# Editing a Nanobody Against the Protease Prp, One Trial at a Time

The target is the ribosomal processing cysteine protease Prp from Eubacteriales, possibly a single domain of it.

Target sequence: MTKITYTEGGVIFSGHADNPIVCHAISAISQMVANYVADNNWGSVLLADGYLEIRDVNEKYCGNDLFKAMSKALEDIEEEYPGNVKIEYR

Starting nanobody, numbered sequentially along the chain: EVQLQASGGGLVQPGGSLRLSCAASGITIRSYEMSWYRQAPGKQREVVATIFILGGALYQDSVEGRFTISRDMAKNTVYLQMNSLKPEDTAVYFCNAETLSRHRENYWGQGTQVTVSS

Every structure and every effect on binding described here was computed from models, and none has been tested at the bench.

## Trial 1: E33→Y

The parent, meaning the best design so far, was the starting nanobody. Its E33 sits in CDR1, the first of the three binding loops, and formed a salt bridge with the target's K68. The edit put a tyrosine there.

Here's my read on E33→Y: probably a large loss in affinity. The model no longer settled on a trustworthy arrangement, so Y33 has no contacts worth describing. A likely reason is charge: tyrosine is neutral and cannot replace glutamate's ionic partnership with a lysine. The parent stayed as it was.

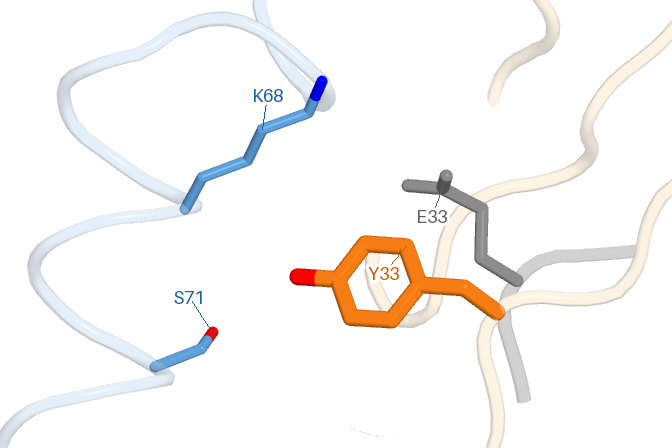
Binder edit E33→Y beside target residues K68 and S71, with the old side chain in gray, the new one in orange and the target in blue. The close-ups each come from a single predicted structure, whose polar contacts are dashed; the text goes by what most predictions agree on, which may be fewer bonds.

## Trial 2: F52→Y + L58→E + L100→V

Two edits fell in CDR2 and one in CDR3. In the parent, F52 packed against the target's C62 and G63, L100 packed on K68, and L58 had no steady target contact.

Tagged F52→Y + L58→E + L100→V, the binder was predicted to bind the target more readily, by a clear margin. Y52 kept the packing on C62 and G63, E58 still touched nothing steadily, and V100 made only faint contact with S71, K72 and E75. Tyrosine may suit position 52 because it keeps an aromatic ring while adding a polar group, but the trial cannot say which edit helped. All three were carried into the new parent.

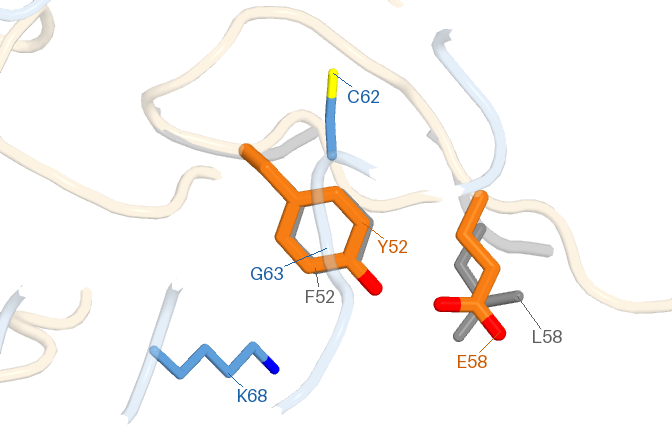
Binder edits F52→Y and L58→E near target residues C62, G63 and K68.

## Trial 3: I29→V + S31→G + S101→G

Here two CDR1 residues and one CDR3 residue changed. I29 had no steady target contact, S31 packed on the target's Y89, and S101 hydrogen-bonded to E75.

The note on I29→V + S31→G + S101→G reads: probably a better binder, and clearly so. The edited positions themselves gave up contact: G31 only grazed Y89, G101 only grazed K72 and E75, and V29 remained without a partner. Nearby, though, the binder's R30 gained packing on the target's Y6, T7 and E8, while losing a hydrogen bond to the backbone of Y6 and its packing on R90. Smaller neighbors may have let this long side chain resettle, though the three edits cannot be separated. All three joined the parent.

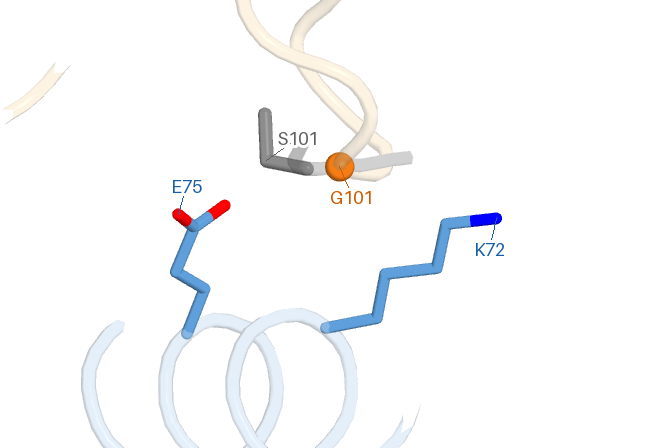
Binder edit S101→G near target residues K72 and E75.

## Trial 4: Y52→H

This trial returned to CDR2, where the parent's Y52 packed on the target's G63 and K68. The edit swapped one ring for another, smaller and more polar.

Now, when it comes to Y52→H, predicted binding to the target stayed about where it was. H52 packed on C62 and G63, and the salt bridge between the binder's E33 and K68 was absent from this model. A likely reading is that position 52 accepts more than one aromatic ring. With no predicted gain, the parent kept Y52.

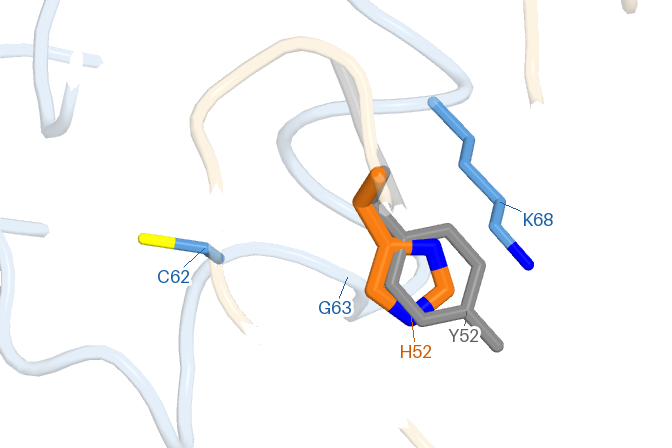
Binder edit Y52→H near target residues C62, G63 and K68.

## Trial 5: T28→S + G31→S + R104→G

In CDR1, T28 packed on the target's Y89 and G31 barely reached it. In CDR3, R104 had no steady target contact. The edit at 31 restored the serine of the starting design.

The T28→S + G31→S + R104→G variant's affinity probably sinks below the running best. S31 packed on Y89, but S28 lost its hold there and G104 touched nothing. R30 gave up its packing on Y6, T7 and E8, regaining a hydrogen bond to the backbone of Y6 and packing on R90. The loss may reflect R30's changed contacts, but no single edit can be blamed. The parent was unchanged.

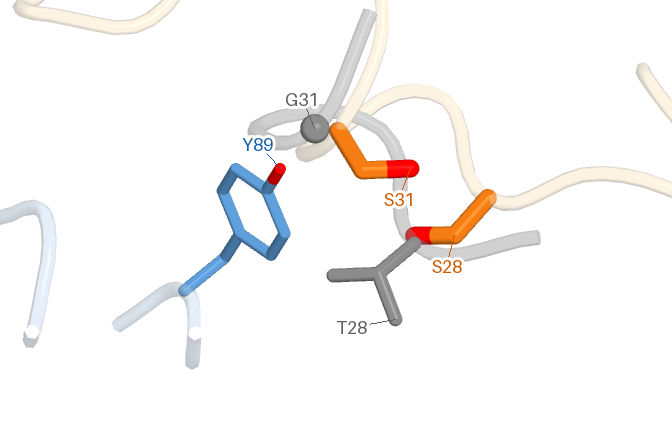
Binder edits T28→S and G31→S near target residue Y89.

## Trial 6: G55→L + G101→L + H103→E

The parent's G55, in CDR2, lightly touched the target's E8 and C62. In CDR3, G101 brushed K72 and E75, while H103 packed on E79 and hydrogen-bonded to it.

Relative to the running best, G55→L + G101→L + H103→E is likely strongly detrimental to binding the target. No reliable arrangement emerged, so the new contacts are unknown. One plausible contributor is charge: a glutamate at 103 would be a poor partner for the target's own glutamate, E79. The two bulkier leucines may share the blame. The parent was retained.

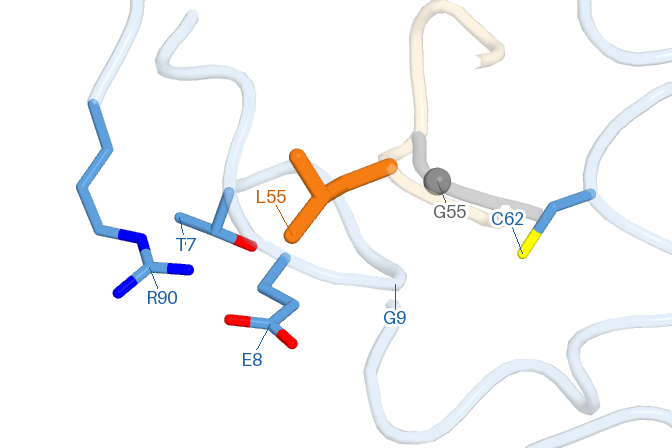
Binder edit G55→L near target residues T7, E8, G9, C62 and R90.

## Trial 7: T28→P + G31→S + E58→T

T28 packed on the target's Y89, G31 barely met it, and E58 in CDR2 had no steady contact. This trial gave 28 a rigid proline, 31 a serine and 58 a threonine.

Here's my read on T28→P + G31→S + E58→T: probably a loss in affinity. S31 packed on Y89, whereas P28 and T58 had no steady partner. As in the other trial that restored S31, R30 lost its packing on Y6, T7 and E8. That shared change makes G31→S a suspect, not a proven cause. The parent kept its own residues.

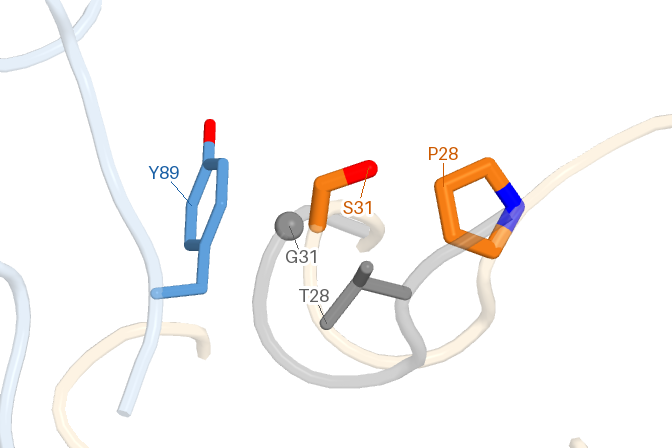
Binder edits T28→P and G31→S near target residue Y89.

## Trial 8: T28→S + G31→N + L54→K

Besides T28 and G31, both near the target's Y89, this trial altered L54 in CDR2. That leucine packed on Y6, G10, C62 and F67, and its backbone hydrogen-bonded with the backbone of G9.

Tagged T28→S + G31→N + L54→K, the binder was predicted to bind the target far less readily. The model gave no dependable placement for the new side chains. Lysine's positive charge is probably a poor match for the largely nonpolar surroundings of L54, although the other two edits may have contributed. Nothing was carried forward.

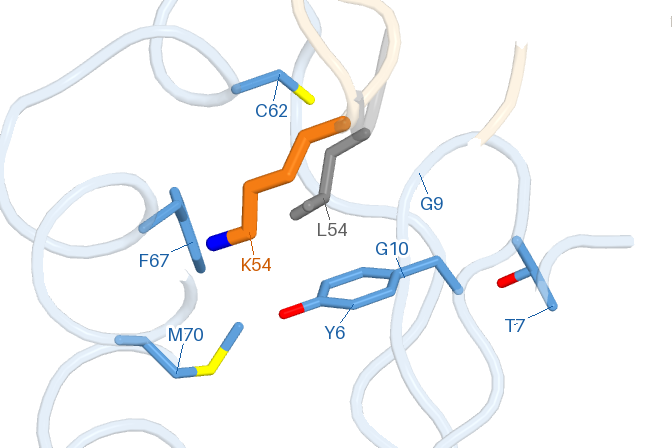
Binder edit L54→K, laid onto the parent's pose, near target residues Y6, T7, G9, G10, C62, F67 and M70.

## Trial 9: I53→V + L54→E + G56→R

All three edits lay in CDR2. I53 packed on the target's Y6, L54 held the contacts just described, and G56 lightly touched E8, E59 and C62.

The note on I53→V + L54→E + G56→R reads: probably a much worse binder. Again the model offered no arrangement to trust. A negative charge at 54 probably fits poorly beside Y6, C62 and F67, but the large arginine at 56 came with it, so the damage cannot be assigned. The parent stood.

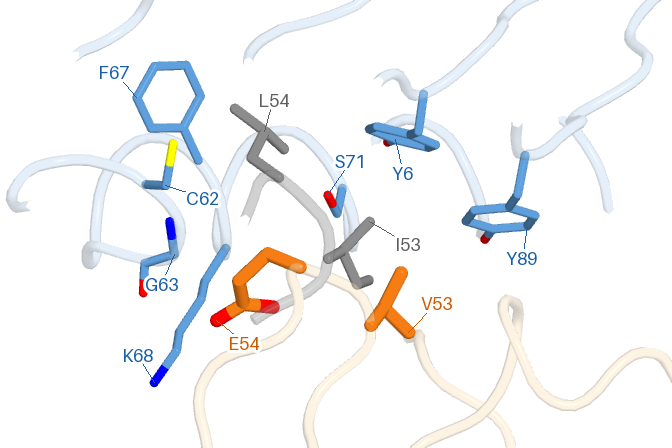
Binder edits I53→V and L54→E near target residues Y6, C62, G63, F67, K68, S71 and Y89.

## Trial 10: R30→S

R30, in CDR1, was one of the parent's busiest residues. It packed on the target's Y6, T7, E8 and Y89, formed a salt bridge with E8, and hydrogen-bonded to the backbones of T7 and R90. Serine is short and uncharged.

Now, when it comes to R30→S, predicted binding to the target got much worse. S30 only skimmed Y89, and the binder's M73 lost its packing on R90. New packing by Y52 on C62 and by I53 on Y89 evidently did not compensate. Serine lacks both the reach and the charge to replace arginine, which likely explains the loss. R30 stayed in the parent.

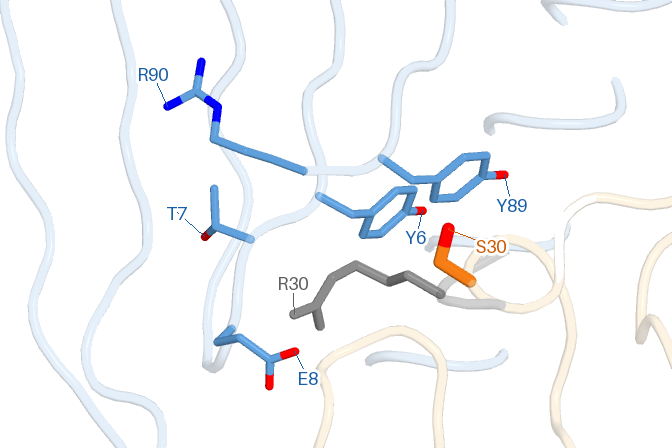
Binder edit R30→S near target residues Y6, T7, E8, Y89 and R90.

## Trial 11: T99→S

T99 sits in CDR3 and had no steady target contact. The edit was small, removing one methyl group and keeping the hydroxyl.

The T99→S variant's affinity probably rises clearly above the running best. Yet S99 had no steady target contact either, so the contacts do not explain the gain. As the only edit, T99→S accounts for the predicted change, and it entered the parent.

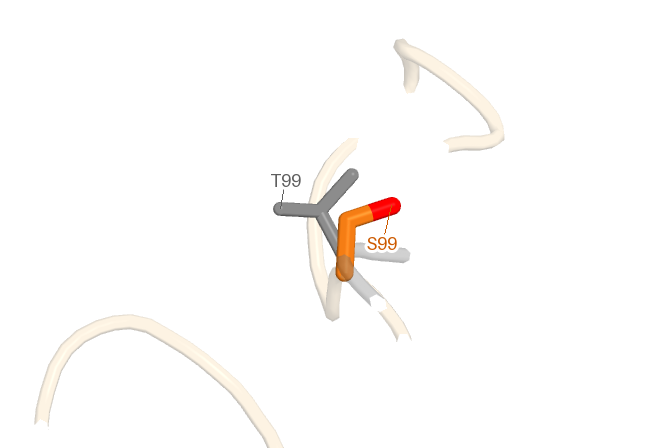
Binder edit T99→S, with no target residue close enough to be drawn.

## Trial 12: T28→P

T28 in CDR1 packed on the target's Y89. Proline had been placed here before, but with companions; now it came alone.

Relative to the running best, T28→P is likely neutral for binding the target. P28 packed on Y89 just as the threonine had, which probably explains the similar result. It also suggests that proline was not the main problem in the earlier trio. The parent kept T28.

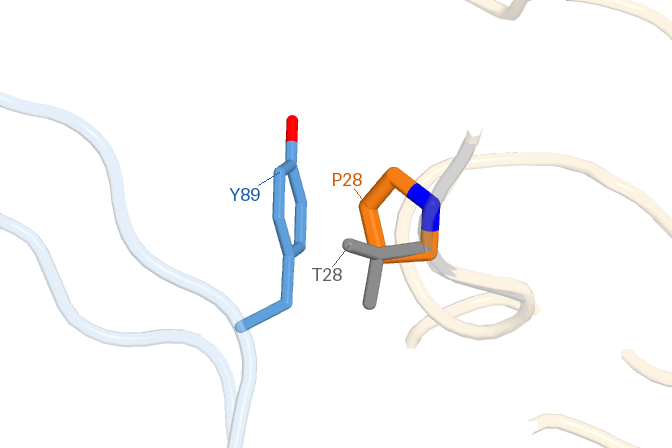
Binder edit T28→P near target residue Y89.

## Trial 13: Y52→V + L54→A + V100→M

In CDR2, Y52 packed on the target's G63 and L54 on Y6, G10, C62 and F67. In CDR3, V100 made faint contact with S71, K72 and E75.

Here's my read on Y52→V + L54→A + V100→M: probably a large loss in affinity. No credible arrangement was available to show new contacts. Alanine is nonpolar like leucine but much smaller, so it probably fills the space at 54 poorly. Losing the ring at 52 may also matter, and the trio leaves this unresolved. The parent did not change.

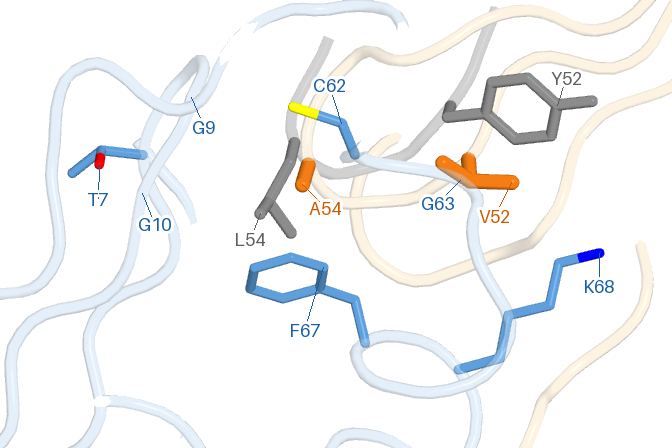
Binder edits Y52→V and L54→A near target residues T7, G9, G10, C62, G63, F67 and K68.

## Trial 14: T28→S + E33→W + H103→S

T28 packed on the target's Y89, E33 formed its salt bridge with K68, and H103 in CDR3 hydrogen-bonded to E79.

Tagged T28→S + E33→W + H103→S, the binder was predicted to bind the target far less readily. S103 kept a hydrogen bond to E79, and W33 packed on K68, but S28 had no steady contact. V100 gained packing on S71 and K72, the backbone of R102 hydrogen-bonded to D76, and R30 lost its packing on E8. The missing charge at 33 is a likely contributor, since packing alone does not replace a salt bridge. The parent was kept.

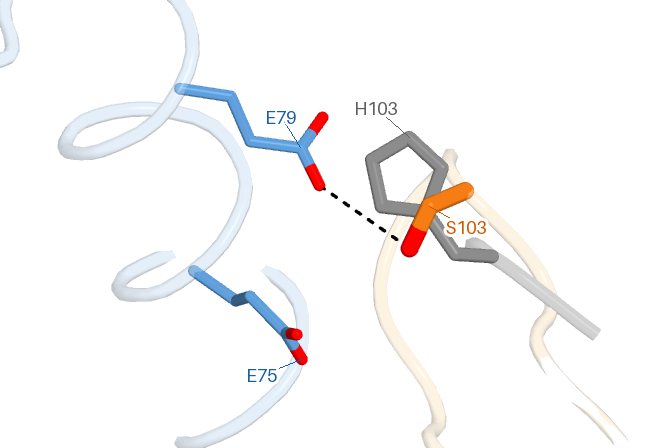
Binder edit H103→S near target residues E75 and E79.

## Trial 15: G31→Y

G31, in CDR1, barely touched the target's Y89. The edit replaced the smallest residue with a large aromatic one.

The note on G31→Y reads: probably a much worse binder. Y31 did pack on Y89, Y52 gained packing on C62, and I53 gained packing on Y89. Meanwhile R30 lost its packing on Y6 and T7 and its hydrogen bond to the backbone of T7. The bulk of tyrosine probably disturbed its neighbor, costing more than its own contact returned. G31 remained.

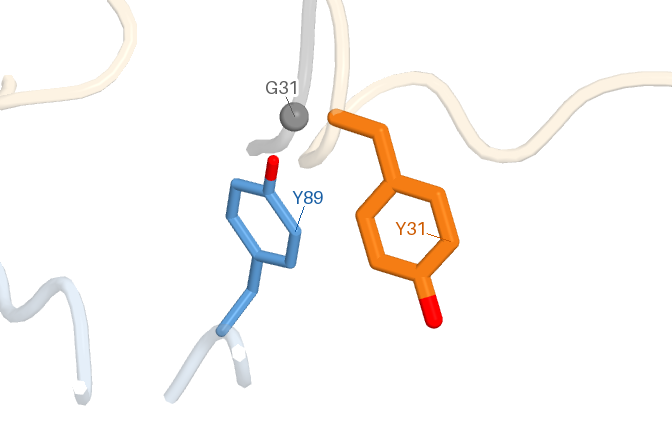
Binder edit G31→Y near target residue Y89.

## Trial 16: G31→S + G55→R + H103→N

G31 grazed the target's Y89, G55 grazed E8 and C62, and H103 hydrogen-bonded to E79. Each received a larger or differently polar replacement.

Now, when it comes to G31→S + G55→R + H103→N, predicted binding to the target got much worse. The model was too uncertain to reveal what the new residues touched. Arginine's opposite charge might seem welcome near E8, so its size is the likelier difficulty, though the edits cannot be disentangled. The parent was untouched.

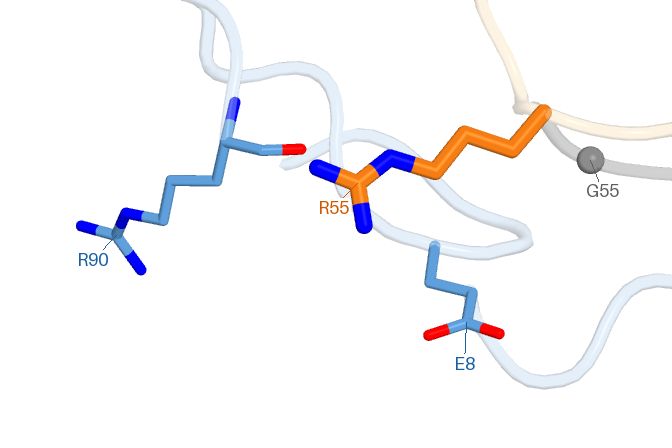
Binder edit G55→R near target residues E8 and R90.

## Trial 17: G56→K

G56, in CDR2, lightly touched the target's E8 and E59. Lysine would bring a positive charge close to two acidic residues.

The G56→K variant's affinity probably sinks far below the running best. No trustworthy placement of K56 was obtained. Since the charge looks favorable on paper, the likely trouble is the bulk of a long side chain where glycine had none. G56 stayed in the parent.

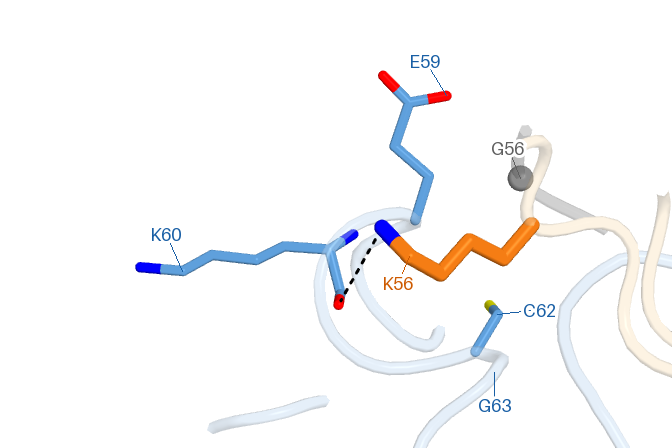
Binder edit G56→K near target residues E59, K60, C62 and G63.

## Trial 18: T28→S + G55→I + H103→D

T28 packed on the target's Y89, G55 lightly touched E8 and C62, and H103 hydrogen-bonded to E79.

Relative to the running best, T28→S + G55→I + H103→D is likely strongly detrimental to binding the target. S28 still packed on Y89, and I55 packed on E8, G9 and E59. D103, however, placed a negative charge close to that of E79, a likely contributor. The added contacts at 55 did not rescue the trio, and the parent stayed.

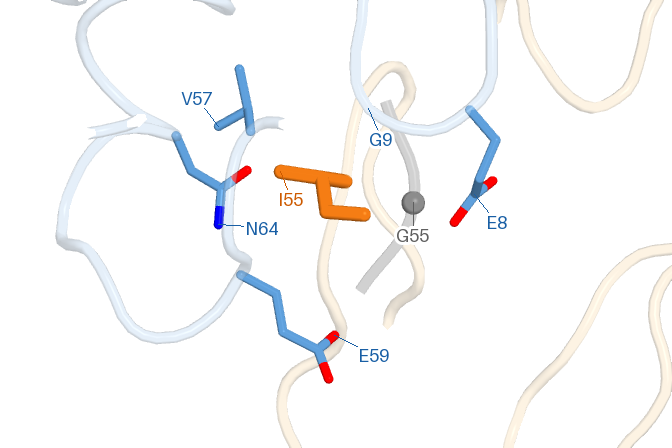
Binder edit G55→I near target residues E8, G9, V57, E59 and N64.

## Trial 19: R30→W

R30 packed on the target's Y6, T7, E8, Y89 and R90, formed a salt bridge with E8, and hydrogen-bonded to the backbones of T7 and R90. Tryptophan offered size and aromaticity without the charge.

Here's my read on R30→W: probably a large loss in affinity. W30 packed only on Y89, while Y52 gained packing on C62. Bulk alone probably cannot replace arginine's charge and polar reach. The parent kept R30.

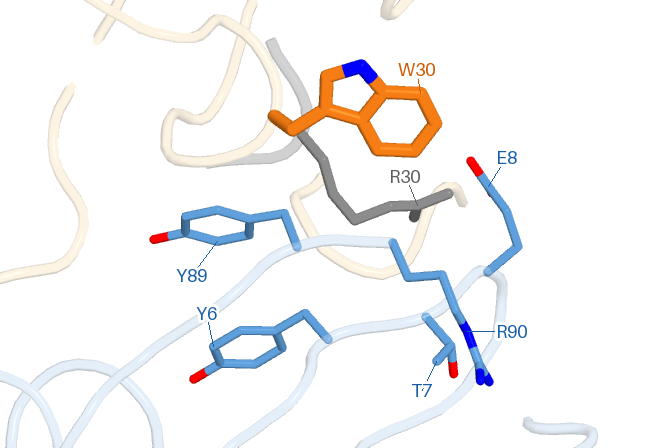
Binder edit R30→W near target residues Y6, T7, E8, Y89 and R90.

## The final design

The best design overall was the parent that emerged from T99→S. It carries F52→Y, L58→E, L100→V, I29→V, S31→G, S101→G and T99→S. Its predicted affinity is far better than the starting design's, with moderate confidence in the modeled interface.

Final nanobody sequence: EVQLQASGGGLVQPGGSLRLSCAASGITVRGYEMSWYRQAPGKQREVVATIYILGGAEYQDSVEGRFTISRDMAKNTVYLQMNSLKPEDTAVYFCNAESVGRHRENYWGQGTQVTVSS

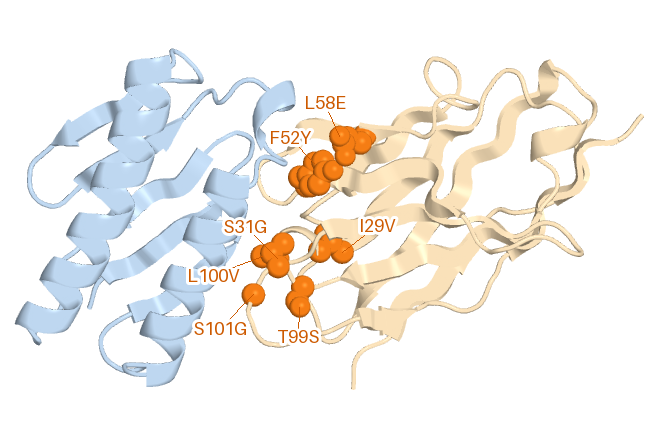
The whole final complex, with the target in pale blue, the binder in pale orange and the side chains that differ from the start as orange spheres.

## What this target wants from a binder

The predictions favor keeping arginine at binder position 30. It combines a salt bridge to the target's E8 with contacts along Y6, T7, Y89 and R90, and neither serine nor tryptophan, each tried alone, replaced it. They also favor an acid at 33, opposite K68. Tyrosine alone was much worse there, and tryptophan failed in company.

Position 54 appears to want a sizable nonpolar side chain against Y6, C62 and F67. Lysine, glutamate and alanine all accompanied large predicted losses, though always alongside other edits. At 52 an aromatic ring seems suitable: tyrosine arrived with a gain, histidine was neutral, and valine appeared in a failed trio.

Small residues are favored where the loops run close to the target. Lysine alone at 56 and tyrosine alone at 31 were both much worse. Larger residues at 55, and leucine at 101, also coincided with losses, but never in isolation. Position 28 is more forgiving, since proline alone was neutral.

In CDR3, histidine at 103 is the safest choice beside E79. Acids there look unwise, although every replacement was tested in a group. R102, which forms a salt bridge with D76, was never varied, so its importance is only inferred. The benefit of serine at 99 is predicted but unexplained.

The broad advice is to match charge with opposite charge, keep the nonpolar contact at 54 nonpolar, and avoid adding bulk simply to gain contact. Several edits gained local packing and were still predicted to bind worse.